Engineer: The target is a bacterial P-II family nitrogen regulator.

Target sequence: MSKLKLVVIILNKEEFLDELLEGFLELDVRGATVIDSVGMGQLIANVPIFGGLRSLMSGARPYNKTILTVVDEEKIKPIIDVFEQICGCLDDPGSGLVFVLPVDYARGLQDKALS

Starting nanobody, numbered sequentially along the chain: QVQLQESGGGLVQAGGSLRLSCAASERTSSIKGMGWFRQGPGKEREFAAAIRLKTGATYYADSVKGRFTISRDNDKNTVYLQMNSLKPDDTAVYYCAARLRVIDPDIGDESNWNYWGQGTQVTVSS

Backbone model:
Amino acid sequence: MSKLKLVVIILNKEEFLDELLEGFLELDVRGATVIDSVGMGQLIANVPIFGGLRSLMSGARPYNKTILTVVDEEKIKPIIDVFEQICGCLDDPGSGLVFVLPVDYARGLQDKALS
Amino acid sequence: QVQLQESGGGLVQAGGSLRLSCAASERTSSIKGMGWFRQGPGKEREFAAAIRLKTGATYYADSVKGRFTISRDNDKNTVYLQMNSLKPDDTAVYYCAARLRVIDPDIGDESNWNYWGQGTQVTVSS
């Protein structure tokens, strides 16, 4: 029995969201939730006391996306690989962030495509 | 049904340049990538270059890296292969190919490419 994991993806290049979700479907990852979010860099750029720091945050955008999906742990590496194929290497600045948490219990995991 | 039409092949001197074009009969959201393979005299067909249509991410075989540049024009449903510093070893039939899947487990594996053009001859003389 594979362990369930919550994969959390911070997607800074939101223009790639649709292709990323299509890649998830090809991996048989059929459920994900997408949340509109704002990173600290975007907040700093909009706060007046940090106005002088805006030049240091080149490439900051007002919004990013946070993607949540609960998967079997065997799908973690494929998901990260697909992310890097589409969005760029995670070690590169501005690519985003991926992290994984254990899931002790879940109900409602359905075999449905995202709409 | 996607049809691919290559153009721009021909005869060129070593050190010269050519630009290949590949026009798709229609652009749909189902085409995720386009690329170029080539087959030299007496050789197996090999991968040369590819591009993801939505993101613009590019991929090159080591043998052409730094000399060839693939690009796209989504408004014209066309990809281009700019070939510079051509060598006699670049002589080949160049085939345009299109893929429908996002995942690219082995970009050089021909079975991952769903549609193919007829090919255009490039000949590099010494």
């Amino acid at each position: 029995m594979s362990k369930l994991k919550l994969v959390v993806i911070i997607l800074n290049k939101e223009e790639f969201l649709d292709e990323l979700l299509e890649g998830f479907l090809e991996l048989d990852v059929r459920g994900a939730t997408v949340i509109d979010s704002v990173g600290m860099g975007q907040l700093i750029a909009n706060v007046p006391i940090f106005g002088g720091l805006r030049s240091l945050m080149s490439g900051a955008r007002p919004y990013n996306k946070t993607i949540l999906t609960v998967v079997d742990e065997e799908k973690i590496k494929p998901i990260i690989d697909v992310f890097e194929q589409i969005c760029g290497c995670l070690d590169d600045p501005g690519s985003g962030l991926v992290f994984v948490l254990p899931v002790d219990y879940a109900r409602g995991l359905q075999d449905k495509a995202l709409s | 049904q996607v049809q691919l039409q290559e153009s721009g092949g021909g005869l060129v001197q070593a050190g010269g340049s050519l630009r290949l074009s590949c026009a798709a009969s229609e652009r749909t959201s189902s085409i995720k990538g386009m690329g170029w393979f080539r087959q030299g005299p007496g050789k197996e067909r090999e991968f040369a270059a590819a591009i993801r249509l939505k993101t613009g991410a590019t991929y090159y075989a080591d043998s052409v890296k730094g000399r060839f540049t693939i690009s796209r024009d989504n408004d014209k449903n066309t990809v281009y292969l700019q070939m510079n510093s051509l060598k006699p070893d670049d002589t080949a039939v160049y085939y345009c190919a299109a893929r429908l899947r996002v995942i690219d487990p082995d970009i050089g594996d021909e079975s991952n490419w769903n549609y193919w053009g007829q090919g255009t001859q490039v000949t590099v003389s010494s």

Analyst: Every structure and outcome here comes from computational prediction, with nothing measured in an assay.

Engineer: What does R52K/I103Q do to the nanobody?

Analyst: Predicted binding is reduced. In the parent, CDR2's R52 forms a salt bridge with target E19 and hydrogen bonds to Q85, while CDR3's I103 rests against target E26, L27 and V82. The variant has no reliable pose. Lysine offers fewer hydrogen-bond donors and glutamine puts a polar group on a greasy patch, so either could be responsible.

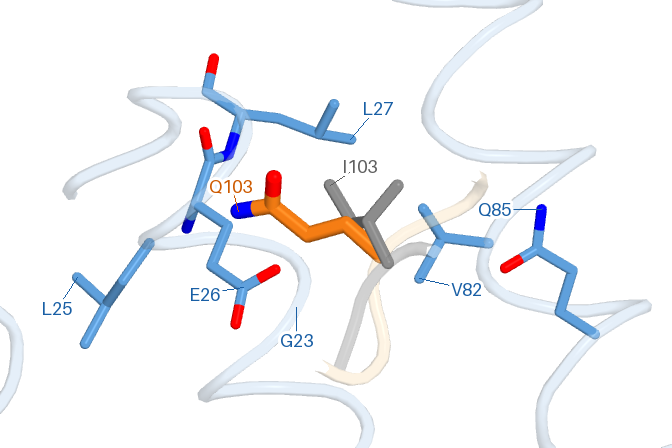
I103Q, with the variant overlaid on the parent's pose near target E26, L27 and V82; close-ups show old side chains gray, new ones orange and target residues blue. The close-ups each come from a single predicted structure, whose polar contacts are dashed; only those that persist from model to model count as bonds in the text.

Engineer: And S29D/A57Q?

Analyst: The modelled interaction gets stronger, making this the new parent. CDR1 position 29 has no lasting target contact before or after. In CDR2, A57 had none either, but Q57 reaches target F16 and hydrogen bonds to the I86 backbone. Binder I103 also picks up target G23. Glutamine's reach is a plausible explanation, though neither substitution appears alone.

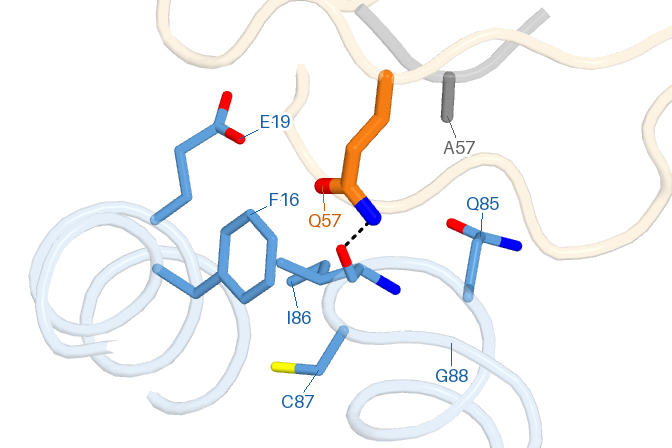
A57Q beside target F16, E19, Q85 and I86.

Engineer: How does Y59R/D104K fare?

Analyst: It scores far below the parent in the prediction. Y59 in CDR2 hydrogen bonds to the backbone of target Q85, and D104 in CDR3 meets Q85 through its own backbone. With both replaced by long, positive side chains, no dependable pose emerges, and the blame cannot be divided.

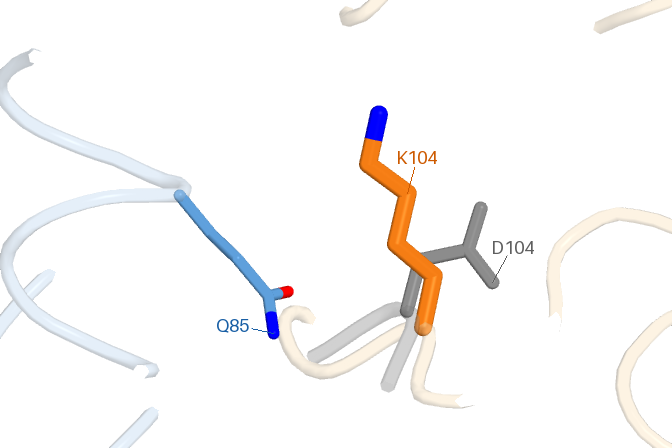
D104K with target Q85.

Engineer: What about T55M/Q57N, both in CDR2?

Analyst: Predicted binding is essentially unchanged, so the parent stays. T55 touches target F16, and the longer methionine adds E15. The shorter N57 keeps the hydrogen bond to the target's I86 backbone but gives up F16, and binder R52 loses contact with I86. The gains and losses may cancel.

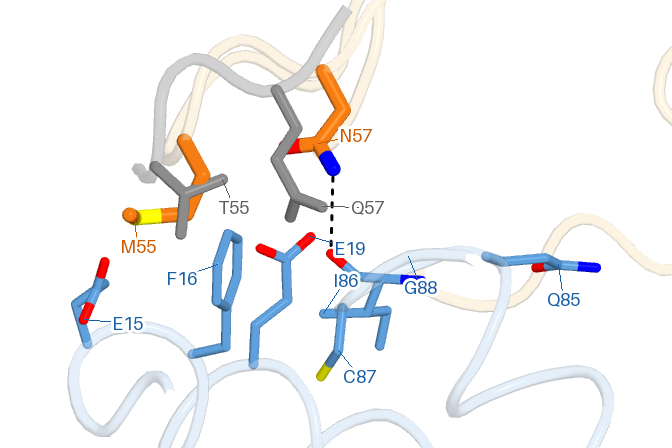
T55M/Q57N near target E15, F16 and I86.

Engineer: What happens with K32N/R101H?

Analyst: Expected affinity drops sharply. In the parent, CDR1's K32 forms a salt bridge with target E22, and CDR3's R101 forms one with E26. The variant cannot be placed with confidence. Asparagine is neutral and histidine mostly so, which probably leaves these acidic helix residues without partners.

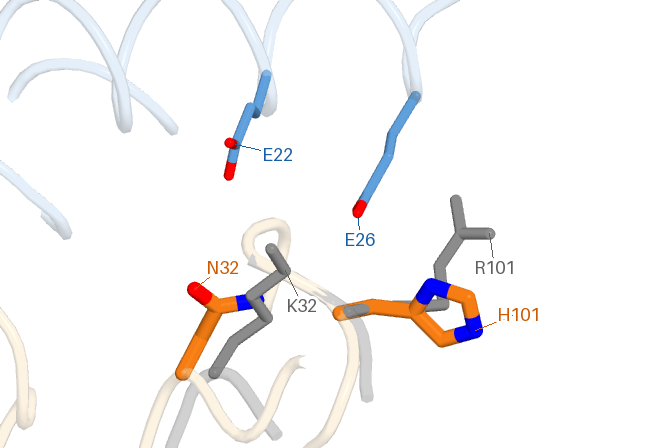
K32N/R101H with target E22 and E26.

Engineer: And R101W/V102S in CDR3?

Analyst: This is a much poorer predicted binder. Tryptophan cannot reproduce R101's salt bridge to target E26. Serine has less nonpolar surface than V102, which sits against target E19, G23 and I86. Either loss could matter, but the pose is too uncertain to describe new contacts.

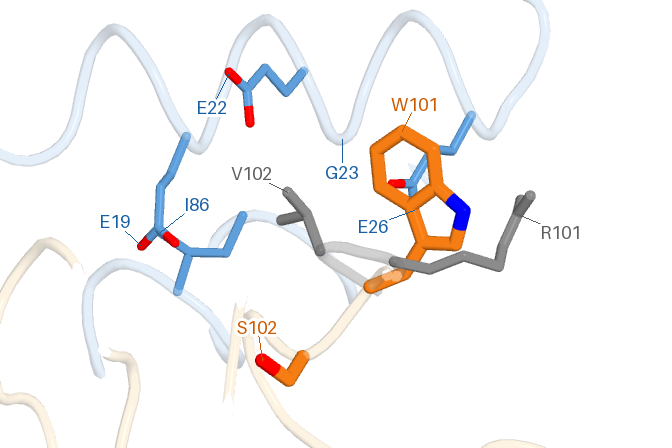
V102S/R101W, with the variant overlaid on the parent's pose, near target E19, G23, E26 and I86.

Engineer: What does pairing R52K/Y59R give?

Analyst: A far weaker modelled interaction, again without a settled pose. It replaces the arginine that engages target E19, Q85 and I86, and the tyrosine that bonds to the Q85 backbone. Each substitution also appears in an earlier unfavorable pair, which casts suspicion on both without isolating either.

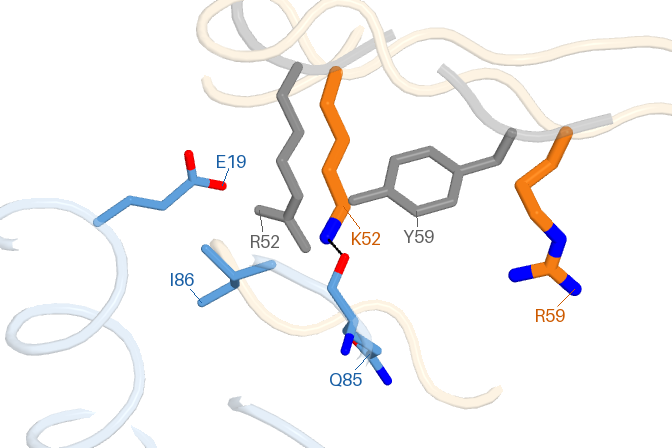
R52K/Y59R near target E19, Q85 and I86.

Engineer: How about T55I/I103V?

Analyst: Predicted binding is improved, and both substitutions carry forward. Where threonine met only target F16, isoleucine also lies against E19 and I86, plausibly burying more nonpolar surface. V103 retains isoleucine's contacts with target G23, E26, L27 and V82, including its backbone hydrogen bond to E26. The gain comes despite binder R52 losing its hydrogen bond to Q85 and R101 its salt bridge to E26.

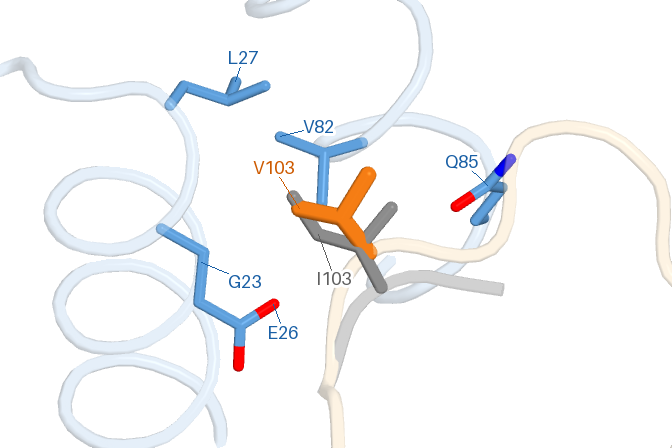
I103V among target G23, E26, L27 and V82.

Engineer: What does I55H/R99K do?

Analyst: It is expected to enhance affinity and becomes the parent. H55 gives up target I86 but keeps F16 and E19, and adds hydrogen bonds to D18 and the E15 backbone. A ring that both packs and hydrogen bonds seems suited to this partly aromatic, partly acidic spot. Binder Q57 now engages target F16, E19 and the I86 backbone too. CDR3 position 99 makes no consistent contact as either residue, though it could contribute indirectly.

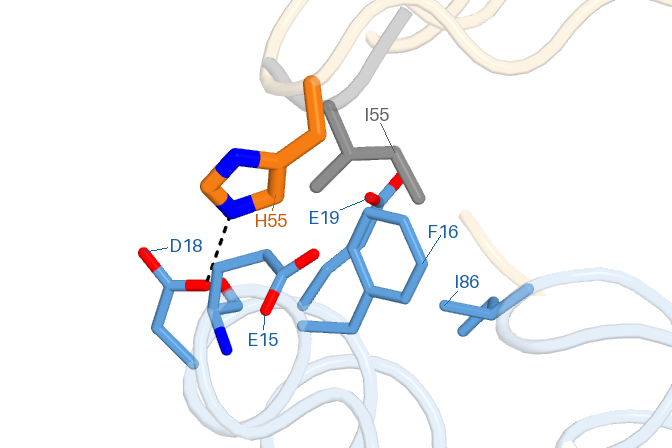
I55H with target E15, F16, D18, E19 and I86.

Engineer: And Q57V/V102T?

Analyst: Predicted binding is greatly reduced. V57 still touches target F16 but cannot make glutamine's hydrogen bonds to E19 and the I86 backbone. T102 adds a hydrogen bond to target E26, yet loses valine's packing against E22 and E26. Swapping polar and nonpolar character at these two sites apparently costs more than it returns.

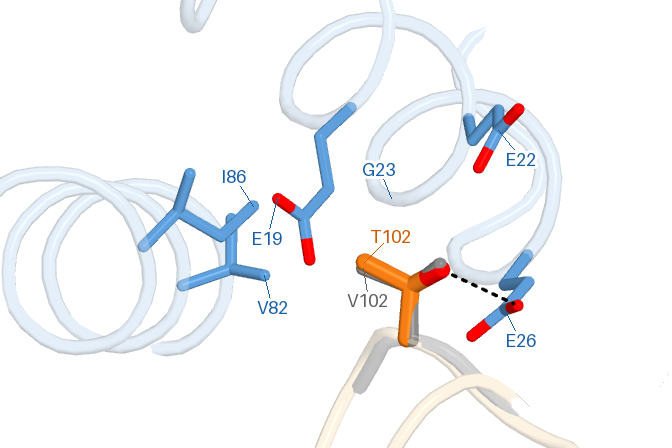
V102T near target E19, E22, G23, E26 and I86.

Engineer: Where does H55K/V103S land?

Analyst: Far below the parent in predicted binding. K55 keeps only target F16, losing both of histidine's hydrogen bonds, and binder K54 loses its salt bridge to D18. S103 keeps valine's contacts and adds a hydrogen bond to target E26, although a small polar group probably covers L27 and V82 less well. Binder V102 also stops packing against E26.

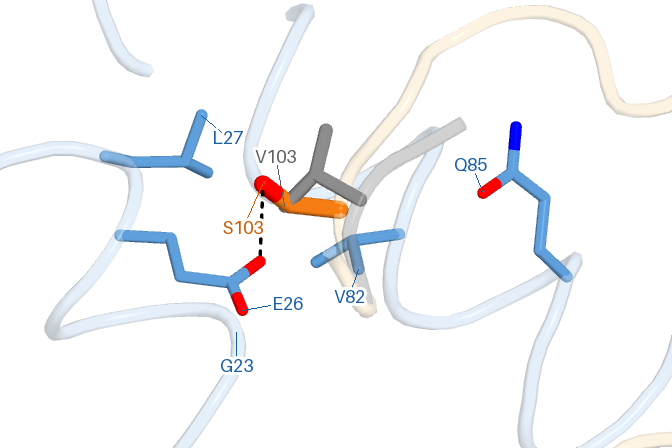
V103S beside target G23, E26, L27 and V82.

Engineer: What comes of V102A/V103W?

Analyst: The modelled interaction gets weaker. Both backbone hydrogen bonds to target E26 survive, but alanine packs only against E22, giving up E19, G23, E26 and I86. Tryptophan keeps target L27 and V82 and extends to D81 and Q85, while leaving G23. The extra bulk at 103 does not seem to replace the close fit of two valines.

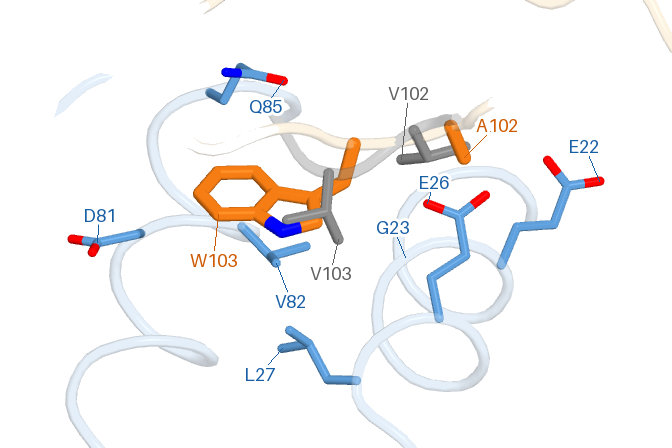
V102A/V103W near target E22, E26, L27, D81, V82 and Q85.

Engineer: How does Y59L/D104R compare?

Analyst: It is a poorer predicted binder. Leucine loses tyrosine's packing and backbone-directed hydrogen bond at target Q85, with nothing lasting in their place. R104 keeps the bond to Q85, which uses the binder's backbone. The contacts point toward the missing tyrosine, though the charge reversal may also count.

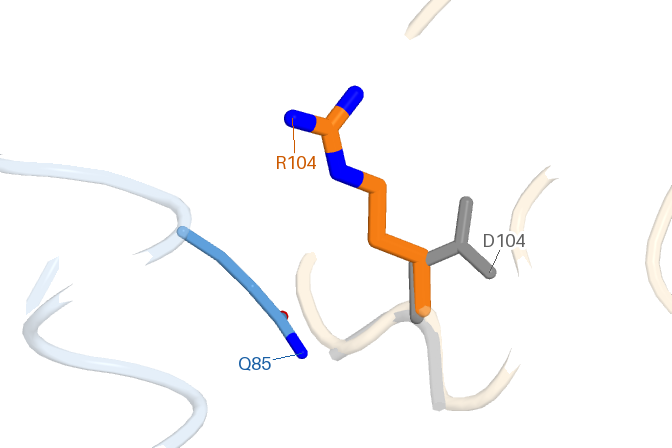
D104R with target Q85.

Engineer: What about H55N/V103G?

Analyst: Expected affinity falls steeply. N55 keeps target F16 but bonds to the Q85 and I86 backbones instead of E15 and D18. Binder K54 loses target D18, and Q57 loses F16 and E19, suggesting that CDR2 shifts. G103 preserves the backbone bond to target E26 but has no side chain to cover G23, L27 and V82.

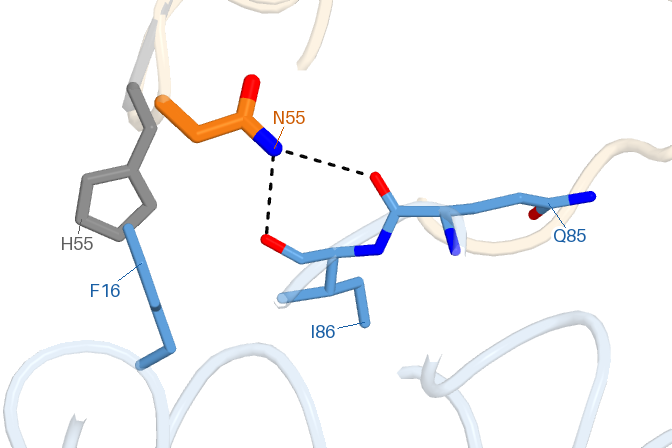
H55N, with the parent overlaid on the variant's pose, near target F16, Q85 and I86.

Engineer: And H55R/Q57K?

Analyst: Predicted binding is much reduced. R55 keeps target F16 and the E15 backbone bond but loses D18 and E19. K57 trades all of glutamine's contacts for a bond to the target's Q85 backbone. Neither forms a salt bridge despite the nearby acids, so geometry appears to matter more here than added charge.

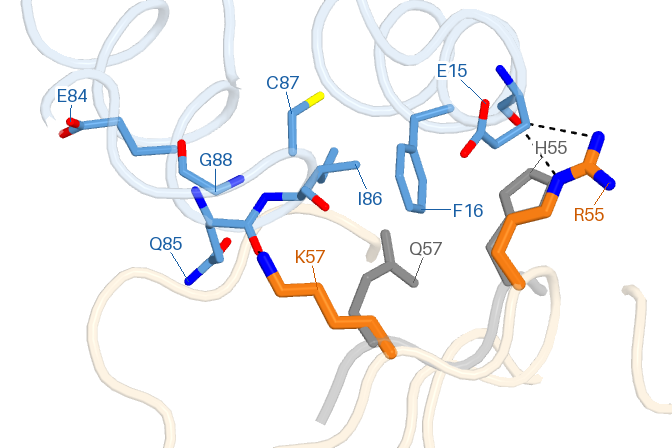
H55R/Q57K near target E15, F16, Q85 and I86.

Engineer: Which design comes out best overall?

Analyst: The one carrying S29D/T55H/A57Q/R99K/I103V relative to the start. Its predicted binding is far stronger, and its modelled interface is confident.

Final sequence: QVQLQESGGGLVQAGGSLRLSCAASERTDSIKGMGWFRQGPGKEREFAAAIRLKHGQTYYADSVKGRFTISRDNDKNTVYLQMNSLKPDDTAVYYCAAKLRVVDPDIGDESNWNYWGQGTQVTVSS

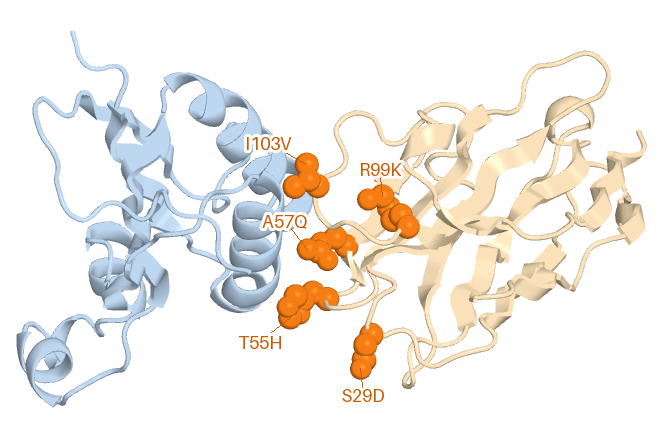
The final complex, with the target pale blue, the binder pale orange and side chains that differ from the start as orange spheres.

Engineer: What does this target want from a binder?

Analyst: The predictions favor positive side chains placed to meet its acidic helical face: binder K32 at target E22, R52 at E19, K54 at D18 and E22, and R101 at E26. In CDR3 they favor compact nonpolar residues, with V102 over target G23 and I86 and V103 against L27 and V82, both bonding to E26 through their backbones.

In CDR2 they favor side chains that both pack and hydrogen bond: H55 and Q57 around target F16, and Y59 at Q85, which the binder's D104 backbone also holds.

They disfavor variants that remove the existing salt bridges, replace Y59, put lysine or arginine at 55 or lysine at 57, or make 102 and 103 polar or very small. Because the substitutions come in pairs, each single-position preference remains an inference.